# Fitting an antibody to a helical surface of a DUF3791 protein

The surface covered by the binder was a largely helical face of a DUF3791 domain-containing protein from Bacteroidales. It combined aromatic and aliphatic side chains with aspartates, glutamate, arginines and uncharged polar groups. The binder was an antibody Fv, made of heavy-chain (HC) and light-chain (LC) variable domains.

Target sequence: MDKEETKNKAEYFVAIISEFAKRKNLTDKQAYRYLKRYKAIELIDRFYGVMHTQSFRDVINDLITFCQRQGGALV

Starting design: VH: EVQLVQSGAEVKKPGASVKVSCKASGYTLTFDLTHWVRQAPGQGLEWIGYIVPSNGETTYRRKFQGRVTMTADTSTSTVYMELSSLRSEDTAVYYCARIDFFVPLGALGYWGQGTLVTVSS VL: DVQVTQSPSSLSASVGDRVTITCRSSQSLRSIYGKNYLSWYLHKPGKAPQLLIYEASNRLSGVPDRFSGSGSGTDFTLTISSLQPEDFATYYCQQGYTLRLTFGQGTKVEIK

Predicted complex (target, then binder):
């Protein structure tokens, strides 16, 4: 992965964490910890190529569902 | 639960095309993928490629580039795999499959029942 | 692409035998998260493949505990601790490190 792709992926992570935090009324730090705890950081890393072509709304809805099924209780 | 139901068996002549359908029911994610895998008689499982049903993006194994086309109809939750310029070695059972995101990442937990395609003169 | 190679291609065994099947990958399947993206499938004639083991060592719910997976990086093993009559089938390993999946060539297990 070249420097441009690595930068774009990092920016995507920042944006997704921020949007998840906004949706769930969390700080960015809380959102990151929750996403990491329930394996969503790994999911985003693996599926970046597909996810970044989807709307943030759809991805965030999917992440909420994914984390809940991994055992997360966050409303 | 995800269930995948495929179209019925097909008999084709060499040089023809075949189009196999795979209809999904149950839970899915918008970034989900539908993979296609085949097994020729006496052979192992062979990955063909995948489609992202939500936006139609595809990735094909190089061996099938130029002969395979995958499409999706989101209104019916159905994906299609079309294989053209059929040869006798394309005789196989064709499966659609999806990742089970909630048990493991990267494993194919949901499989269609398979579609036998027979290519004979 | 990532290649996976199974051994043996076939074997014959008796009910109660311990069976070991190996899978070797052309590159490490271990992620930076410590998971090995190697799965094992059982395939019987007339049925769809059935997932047995995911992430190298995790048994899918409902799979009998005589099935176990082990290994890390490039070398993986499926073990059947006490072979049963219903276990005759062809077994496949599959790498999922990338979304471009690769299957081993299969191991046919025949009951004597």
């Amino acid at each position: 992965m070249d420097k441009e792709e690595t930068k774009n992926k990092a920016e995507y992570f920042v944006a997704i964490i921020s949007e998840f935090a906004k949706r769930k009324n969390l700080t960015d730090k809380q959102a990151y910890r929750y996403l990491k705890r329930y394996k969503a950081i790994e999911l985003i890393d693996r599926f970046y190529g597909v996810m970044h072509t989807q709307s943030f709304r759809d991805v965030i809805n999917d992440l909420i569902t994914f984390c809940q099924r991994q055992g997360g209780a966050l409303v | 639960e995800v269930q995948l139901v495929q179209s019925g068996a097909e008999v084709k002549k060499p040089g023809a095309s075949v189009k196999v359908s795979c209809k999904a029911s149950g839970y899915t994610l918008t970034f989900d993928l539908t993979h296609w895998v085949r097994q020729a008689p006496g052979q192992g499982l062979e990955w063909i490629g995948y489609i992202v049903p939500s936006n139609g993006e595809t990735t094909y194994r190089r061996k099938f580039q130029g002969r395979v086309t995958m499409t999706a109809d989101t209104s019916t939750s159905t994906v299609y795999m079309e294989l053209s310029s059929l040869r006798s070695e394309d005789t196989a059972v064709y499966y659609c499959a999806r990742i089970d995101f909630f048990v493991p990442l990267g494993a194919l937990g949901y499989w269609g029942q398979g579609t036998l395609v027979t290519v004979s003169s | 692409d990532v290649q996976v190679t199974q051994s043996p291609s076939s074997l014959s065994a008796s009910v109660g035998d311990r069976v070991t099947i190996t899978c070797r990958s052309s590159q490490s399947l271990r992620s930076i998260y410590g998971k090995n993206y190697l799965s094992w499938y059982l395939h019987k004639p007339g049925k769809a493949p059935q997932l047995l083991i995911y992430e190298a060592s995790n048994r899918l719910s409902g799979v009998p505990d005589r099935f176990s997976g082990s290994g890390s990086g490039t070398d993986f093993t499926l073990t059947i601790s006490s072979l049963q009559p219903e276990d005759f089938a062809t077994y496949y390993c599959q790498q999922g490190y990338t979304l471009r999946l690769t299957f081993g060539q299969g191991t046919k297990v025949e009951i004597k």

All structures and binding changes described here were computed, not measured in the laboratory. Residues are numbered sequentially along each chain. Antibody residues carry the label HC or LC, and unlabelled residues belong to the target.

On the target, Leu43, Phe47, Val50, Met51 and Phe66 formed a hydrophobic patch. Asp58 and Asp62 faced the HC, while Glu42, Asp45 and Arg46 faced the LC. Each variant was made from the best design so far, called the working design, and compared with it.

## The heavy-chain face

The first variant combined HC F31H and HC G106W. Under these swaps, the interface was predicted to become far weaker. HC Phe31, in CDR-H1, had rested against Leu43, Met51 and Asp62, while HC Gly106, in CDR-H3, had only grazed Arg46. The variant could not be placed reliably on the target. Histidine may have been too polar for the patch, or tryptophan too large for a glycine site, but the effects could not be separated.

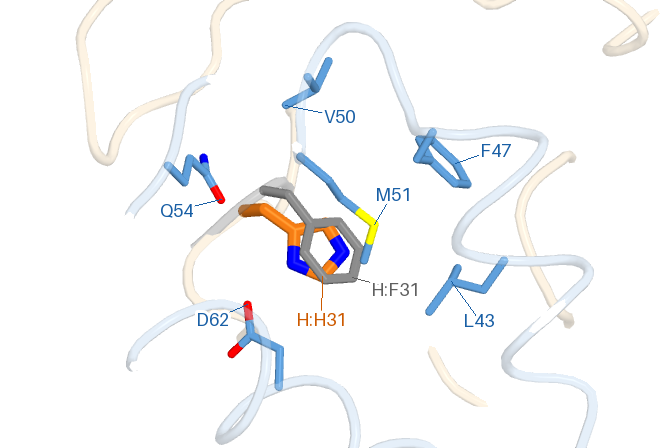
HC F31H near Leu43, Met51 and Asp62, with the old side chain in gray, the new one in orange and target residues in blue. Each close-up shows one of several predicted models, with close polar atoms joined by dashes; only those that persist from model to model count as bonds in the text.

The outcome of HC L29F was a predicted gain in binding. Leucine at this CDR-H1 position had touched only Asp62, whereas phenylalanine also reached Thr65 and Phe66. HC Leu105 gained contact with Leu43 and Arg46, and HC Phe101 formed a backbone hydrogen bond to Gln70, although HC Phe102 left Phe66. The larger ring probably helped by covering the next turn of the target helix. This variant became the working design.

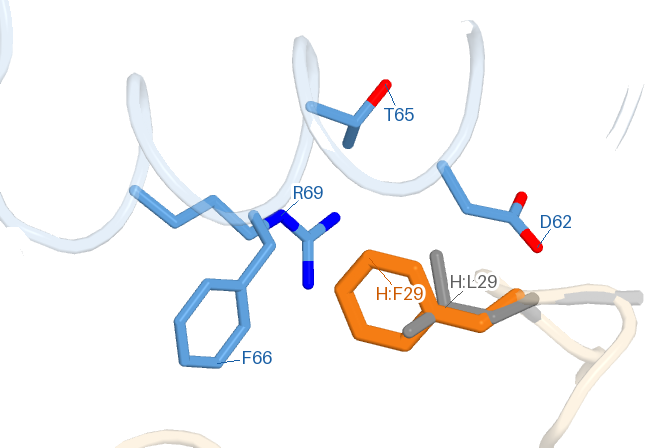
HC L29F beside Asp62, Thr65, Phe66 and Arg69.

For HC Y50V, in CDR-H2, predicted binding was sharply down. HC Tyr50 had made no consistent contact with the target, and the valine variant gave no dependable bound arrangement, so contacts did not explain the loss. The tyrosine may have supported neighboring loops in a way that a small, branched side chain could not.

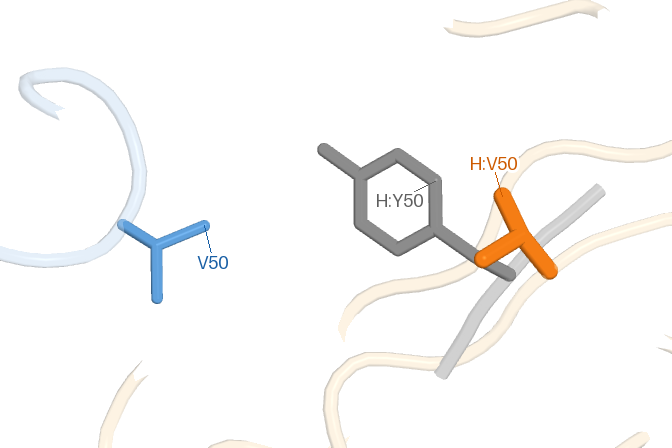
HC Y50V with the target's Val50.

## CDR-L1 and the charged edge

With LC Y33R, the binder's modelled hold on the target became much looser. LC Tyr33 had lain against Glu42 and Asp45 and hydrogen-bonded to Asp45. Arginine might seem a natural partner for these acids, yet no trustworthy complex emerged. Opposite charge was apparently no substitute for a rigid ring carrying a well-placed hydroxyl.

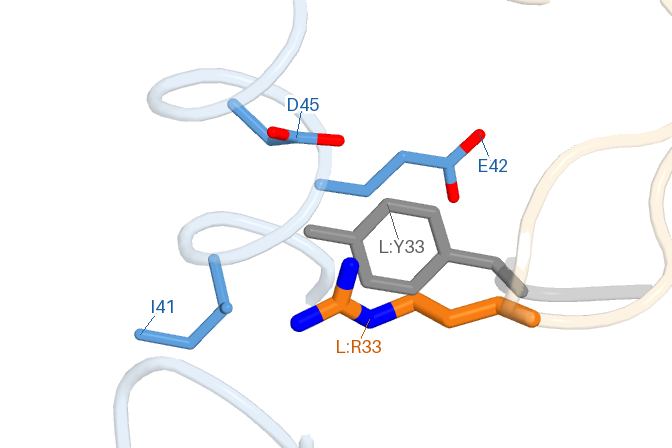
LC Y33R beside Ile41, Glu42 and Asp45.

LC K35T was a predicted winner for binding. LC Lys35 had formed a salt bridge with Glu42, but it had also placed its positive charge near Lys39. Threonine hydrogen-bonded to Glu42 without that repulsion. Around it, LC Ser31 gained a hydrogen bond to Glu42, LC Tyr33 reached Ile41, and LC Glu55 formed a salt bridge with Lys39. A short, neutral side chain seemed to suit this mixture of charges better, and the swap joined HC L29F in the working design.

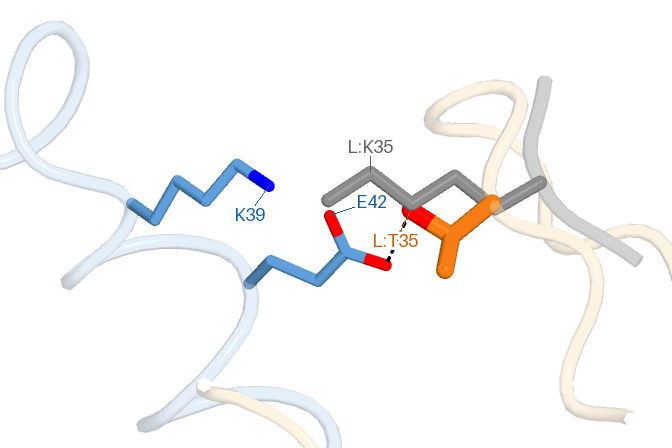
LC K35T with Lys39 and Glu42.

## Where the chains meet, around Arg46 and Phe47

Under HC L33K, the computed interface became far weaker. HC Leu33, in CDR-H1, had leaned on Phe47 in the working design. Lysine still touched that ring, but HC Ile99 lost contact with it, and LC Leu99 parted from both Phe47 and Arg46. Burying a charge is costly, and this one probably disturbed the nonpolar cluster that the two chains formed together.

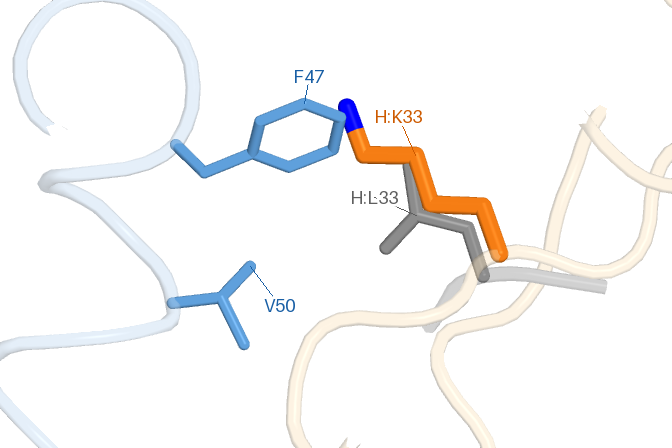
HC L33K next to Phe47 and Val50.

The outcome of pairing HC P104W with LC Y37E was a large predicted loss of binding. HC Pro104 had touched Phe66 and Gln70, whereas tryptophan found no lasting partner. LC Tyr37 had hydrogen-bonded to Glu42 and lain against Arg46. Glutamate made a salt bridge with Arg46, but gave up the hydrogen bond and brought negative charge close to Glu42. That repulsion was a plausible cost, although neither swap was tested alone.

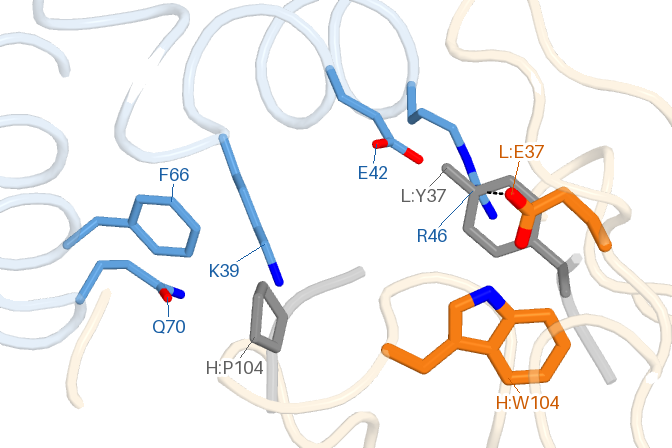
LC Y37E and HC P104W with Glu42, Arg46, Phe66 and Gln70.

For LC R100E, predicted binding was essentially flat. Neither arginine nor glutamate at this CDR-L3 position engaged the target consistently, which probably explained why a full charge reversal mattered so little. The working design kept its arginine.

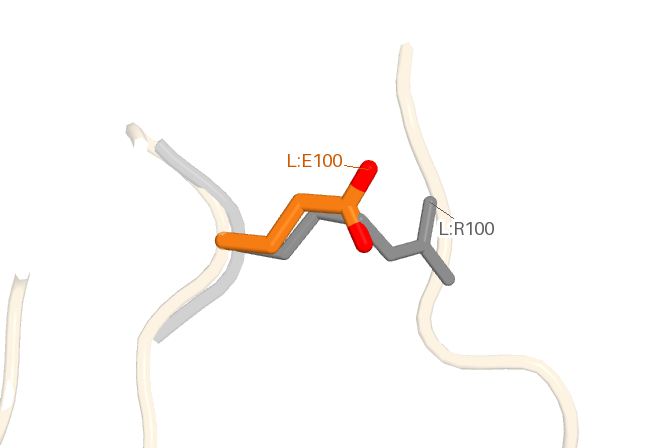
LC R100E, with no target residue near enough to be drawn.

When LC Y37Q and LC G96E were made together, the modelled hold became looser. LC Gln37 touched and hydrogen-bonded to Arg46, but lacked the tyrosine's bond to Glu42. LC Glu96, in CDR-L3, kept the backbone hydrogen bond that glycine had made to Arg46. Elsewhere, LC Ser31 lost its bond to Glu42, and HC Tyr27 let go of Asp62 and Thr65. Poorer bonding around Glu42 may have contributed, but the loss could not be assigned to either swap.

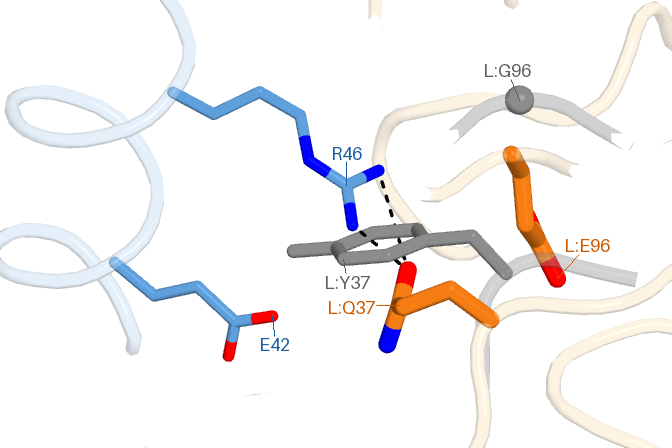
LC Y37Q and LC G96E beside Glu42 and Arg46.

## Backbone hydrogen bonds in CDR-H1 and CDR-L3

HC T30E was about neutral for predicted binding. HC Thr30 had touched Asp58 and bonded to Asp62 through both side chain and backbone. Glutamate kept the backbone bond and added one to Gln54, but lost the side-chain bond and set a like charge near Asp58. Hydrogen bonds from HC Tyr27 to Asp62 and from HC Asn55 to Thr53 also disappeared. Gains and losses apparently balanced, and threonine was retained.

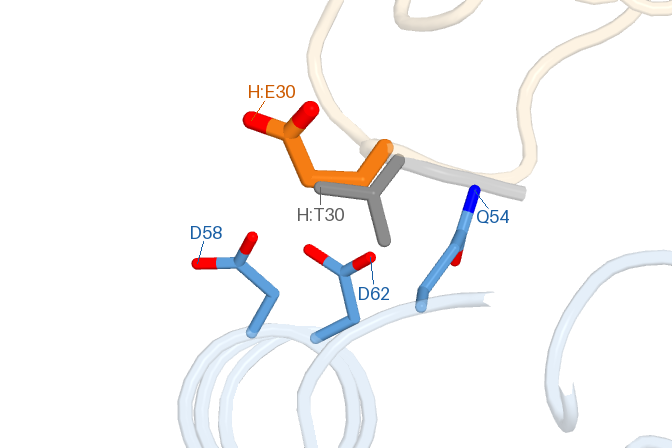
HC T30E among Gln54, Asp58 and Asp62.

Under LC G96Q, the interface was predicted to be neither clearly stronger nor weaker. The backbone bond to Arg46 survived, although LC Tyr33 slipped from Ile41 and LC Leu99 from Arg46. A main-chain bond can persist through a change of side chain if there is room. This tolerance hinted that LC Y37Q had been the costly half of the earlier pair, though glutamine did not test glutamate's charge. Glycine stayed.

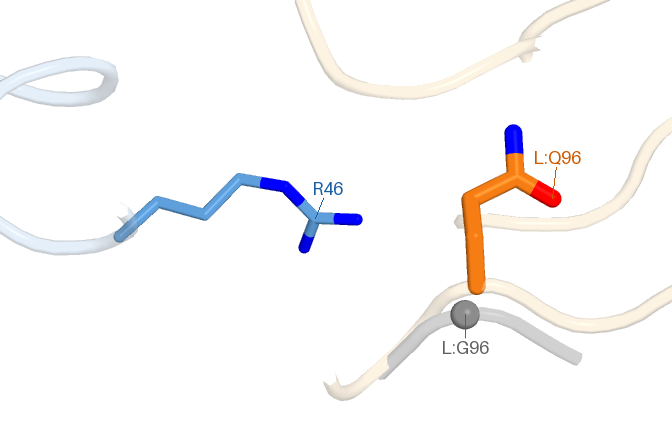
LC G96Q next to Arg46.

## The hydrophobic patch, from Phe66 to Val50

The outcome of HC F29L, which restored the starting residue, was a predicted loss of binding. In the working design, HC Phe29 had spanned Asp62, Thr65, Phe66 and Arg69, but leucine again reached only Asp62. HC Phe101 also lost contact with Leu43 and Phe47. The forward and reverse swaps thus agreed, supporting the inference that the ring's reach mattered, and phenylalanine was kept.

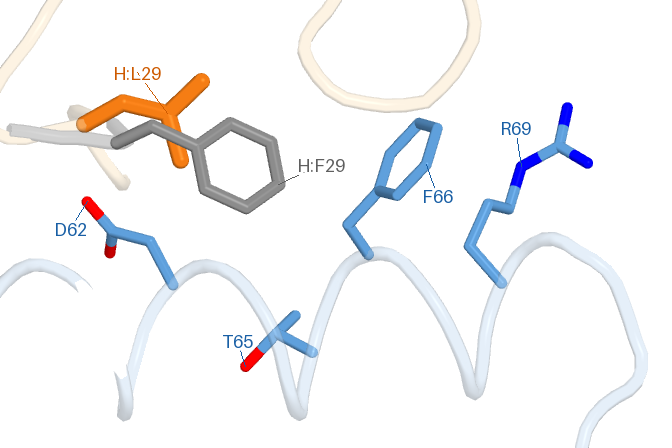
HC F29L with Asp62, Thr65, Phe66 and Arg69.

For HC P104S together with LC R30L, predicted binding was up. Serine gave up the proline's contacts with Phe66 and Gln70, and neither residue at LC position 30, in CDR-L1, touched the target steadily. HC Leu105 gained contact with Phe66, while HC Ile99 left Phe47. These contacts did not readily explain the gain. Removing proline may have let CDR-H3 settle differently, but the LC swap could equally have been responsible. Both entered the working design.

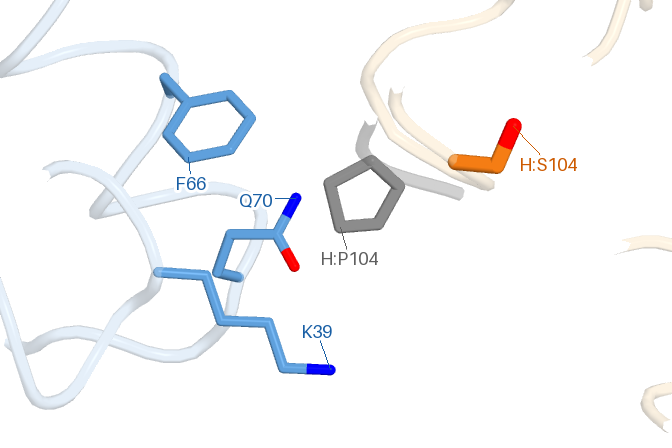
HC P104S with Lys39, Phe66 and Gln70.

With HC F31N, the expected hold on the target was much looser. HC Phe31 had contacted Leu43, Phe47, Val50, Met51 and Asp62. Asparagine retained only Val50 and Met51, and HC Phe29 lost touch with Thr65. A small polar amide probably could not cover the patch as the ring had. This single swap also suggested that HC F31H had contributed to the first variant's decline, without clearing HC G106W.

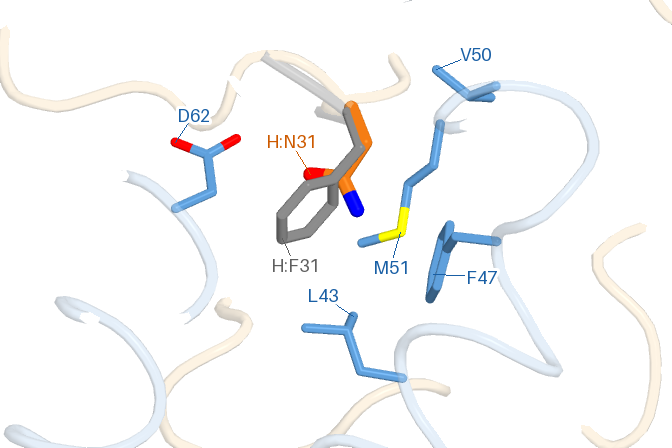
HC F31N among Leu43, Phe47, Val50, Met51 and Asp62.

HC V52I, in CDR-H2, was roughly neutral for computed binding. Valine and isoleucine both rested on Val50, while contact with Thr65 passed from HC Phe29 to HC Phe102. The extra carbon reached no new target residue and seemed to add little, so valine remained.

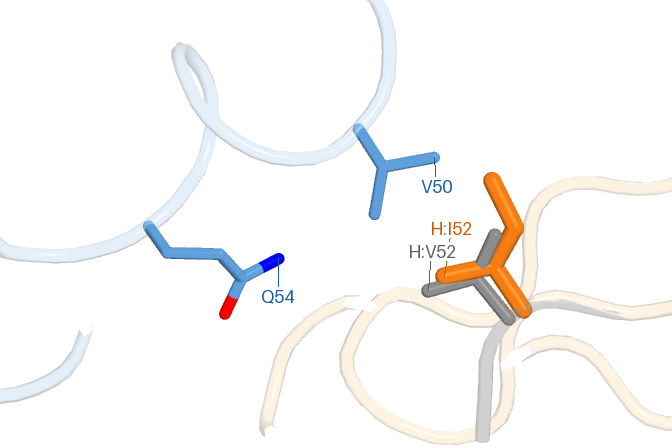
HC V52I beside Val50 and Gln54.

## The interface as a whole

The best design carried HC L29F, HC P104S, LC R30L and LC K35T. It was predicted to bind far better than the start, and its interface was modelled with confidence.

Final design: VH: EVQLVQSGAEVKKPGASVKVSCKASGYTFTFDLTHWVRQAPGQGLEWIGYIVPSNGETTYRRKFQGRVTMTADTSTSTVYMELSSLRSEDTAVYYCARIDFFVSLGALGYWGQGTLVTVSS VL: DVQVTQSPSSLSASVGDRVTITCRSSQSLLSIYGTNYLSWYLHKPGKAPQLLIYEASNRLSGVPDRFSGSGSGTDFTLTISSLQPEDFATYYCQQGYTLRLTFGQGTKVEIK

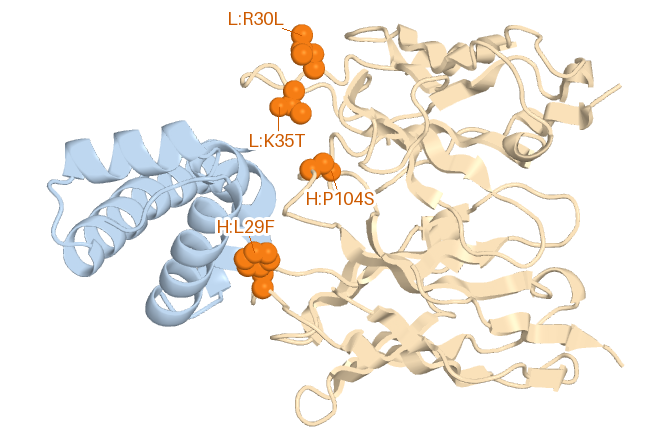
The final complex, with the target in pale blue, the binder in pale orange and side chains that differ from the start as orange spheres.

The predictions favored a binder that covered the hydrophobic patch with aromatic rings, above all HC Phe31 over Leu43, Phe47 and Met51, and HC Phe29 along the helix from Asp62 to Phe66. Phe47 was best met by nonpolar leucine at HC position 33, and Val50 accepted valine or isoleucine at HC position 52. HC Phe101, HC Leu105 and LC Leu99 completed this cover, although they were never varied.

At the charged edge, the predictions favored neutral hydrogen-bonding side chains: LC Tyr33 for Asp45, and LC Thr35 and LC Tyr37 for Glu42, with backbone bonds holding Arg46. They argued against a small polar residue at HC position 31, a positive charge at HC position 33 or LC positions 33 and 35, and shrinking HC Tyr50, even though it made no steady contact with the target.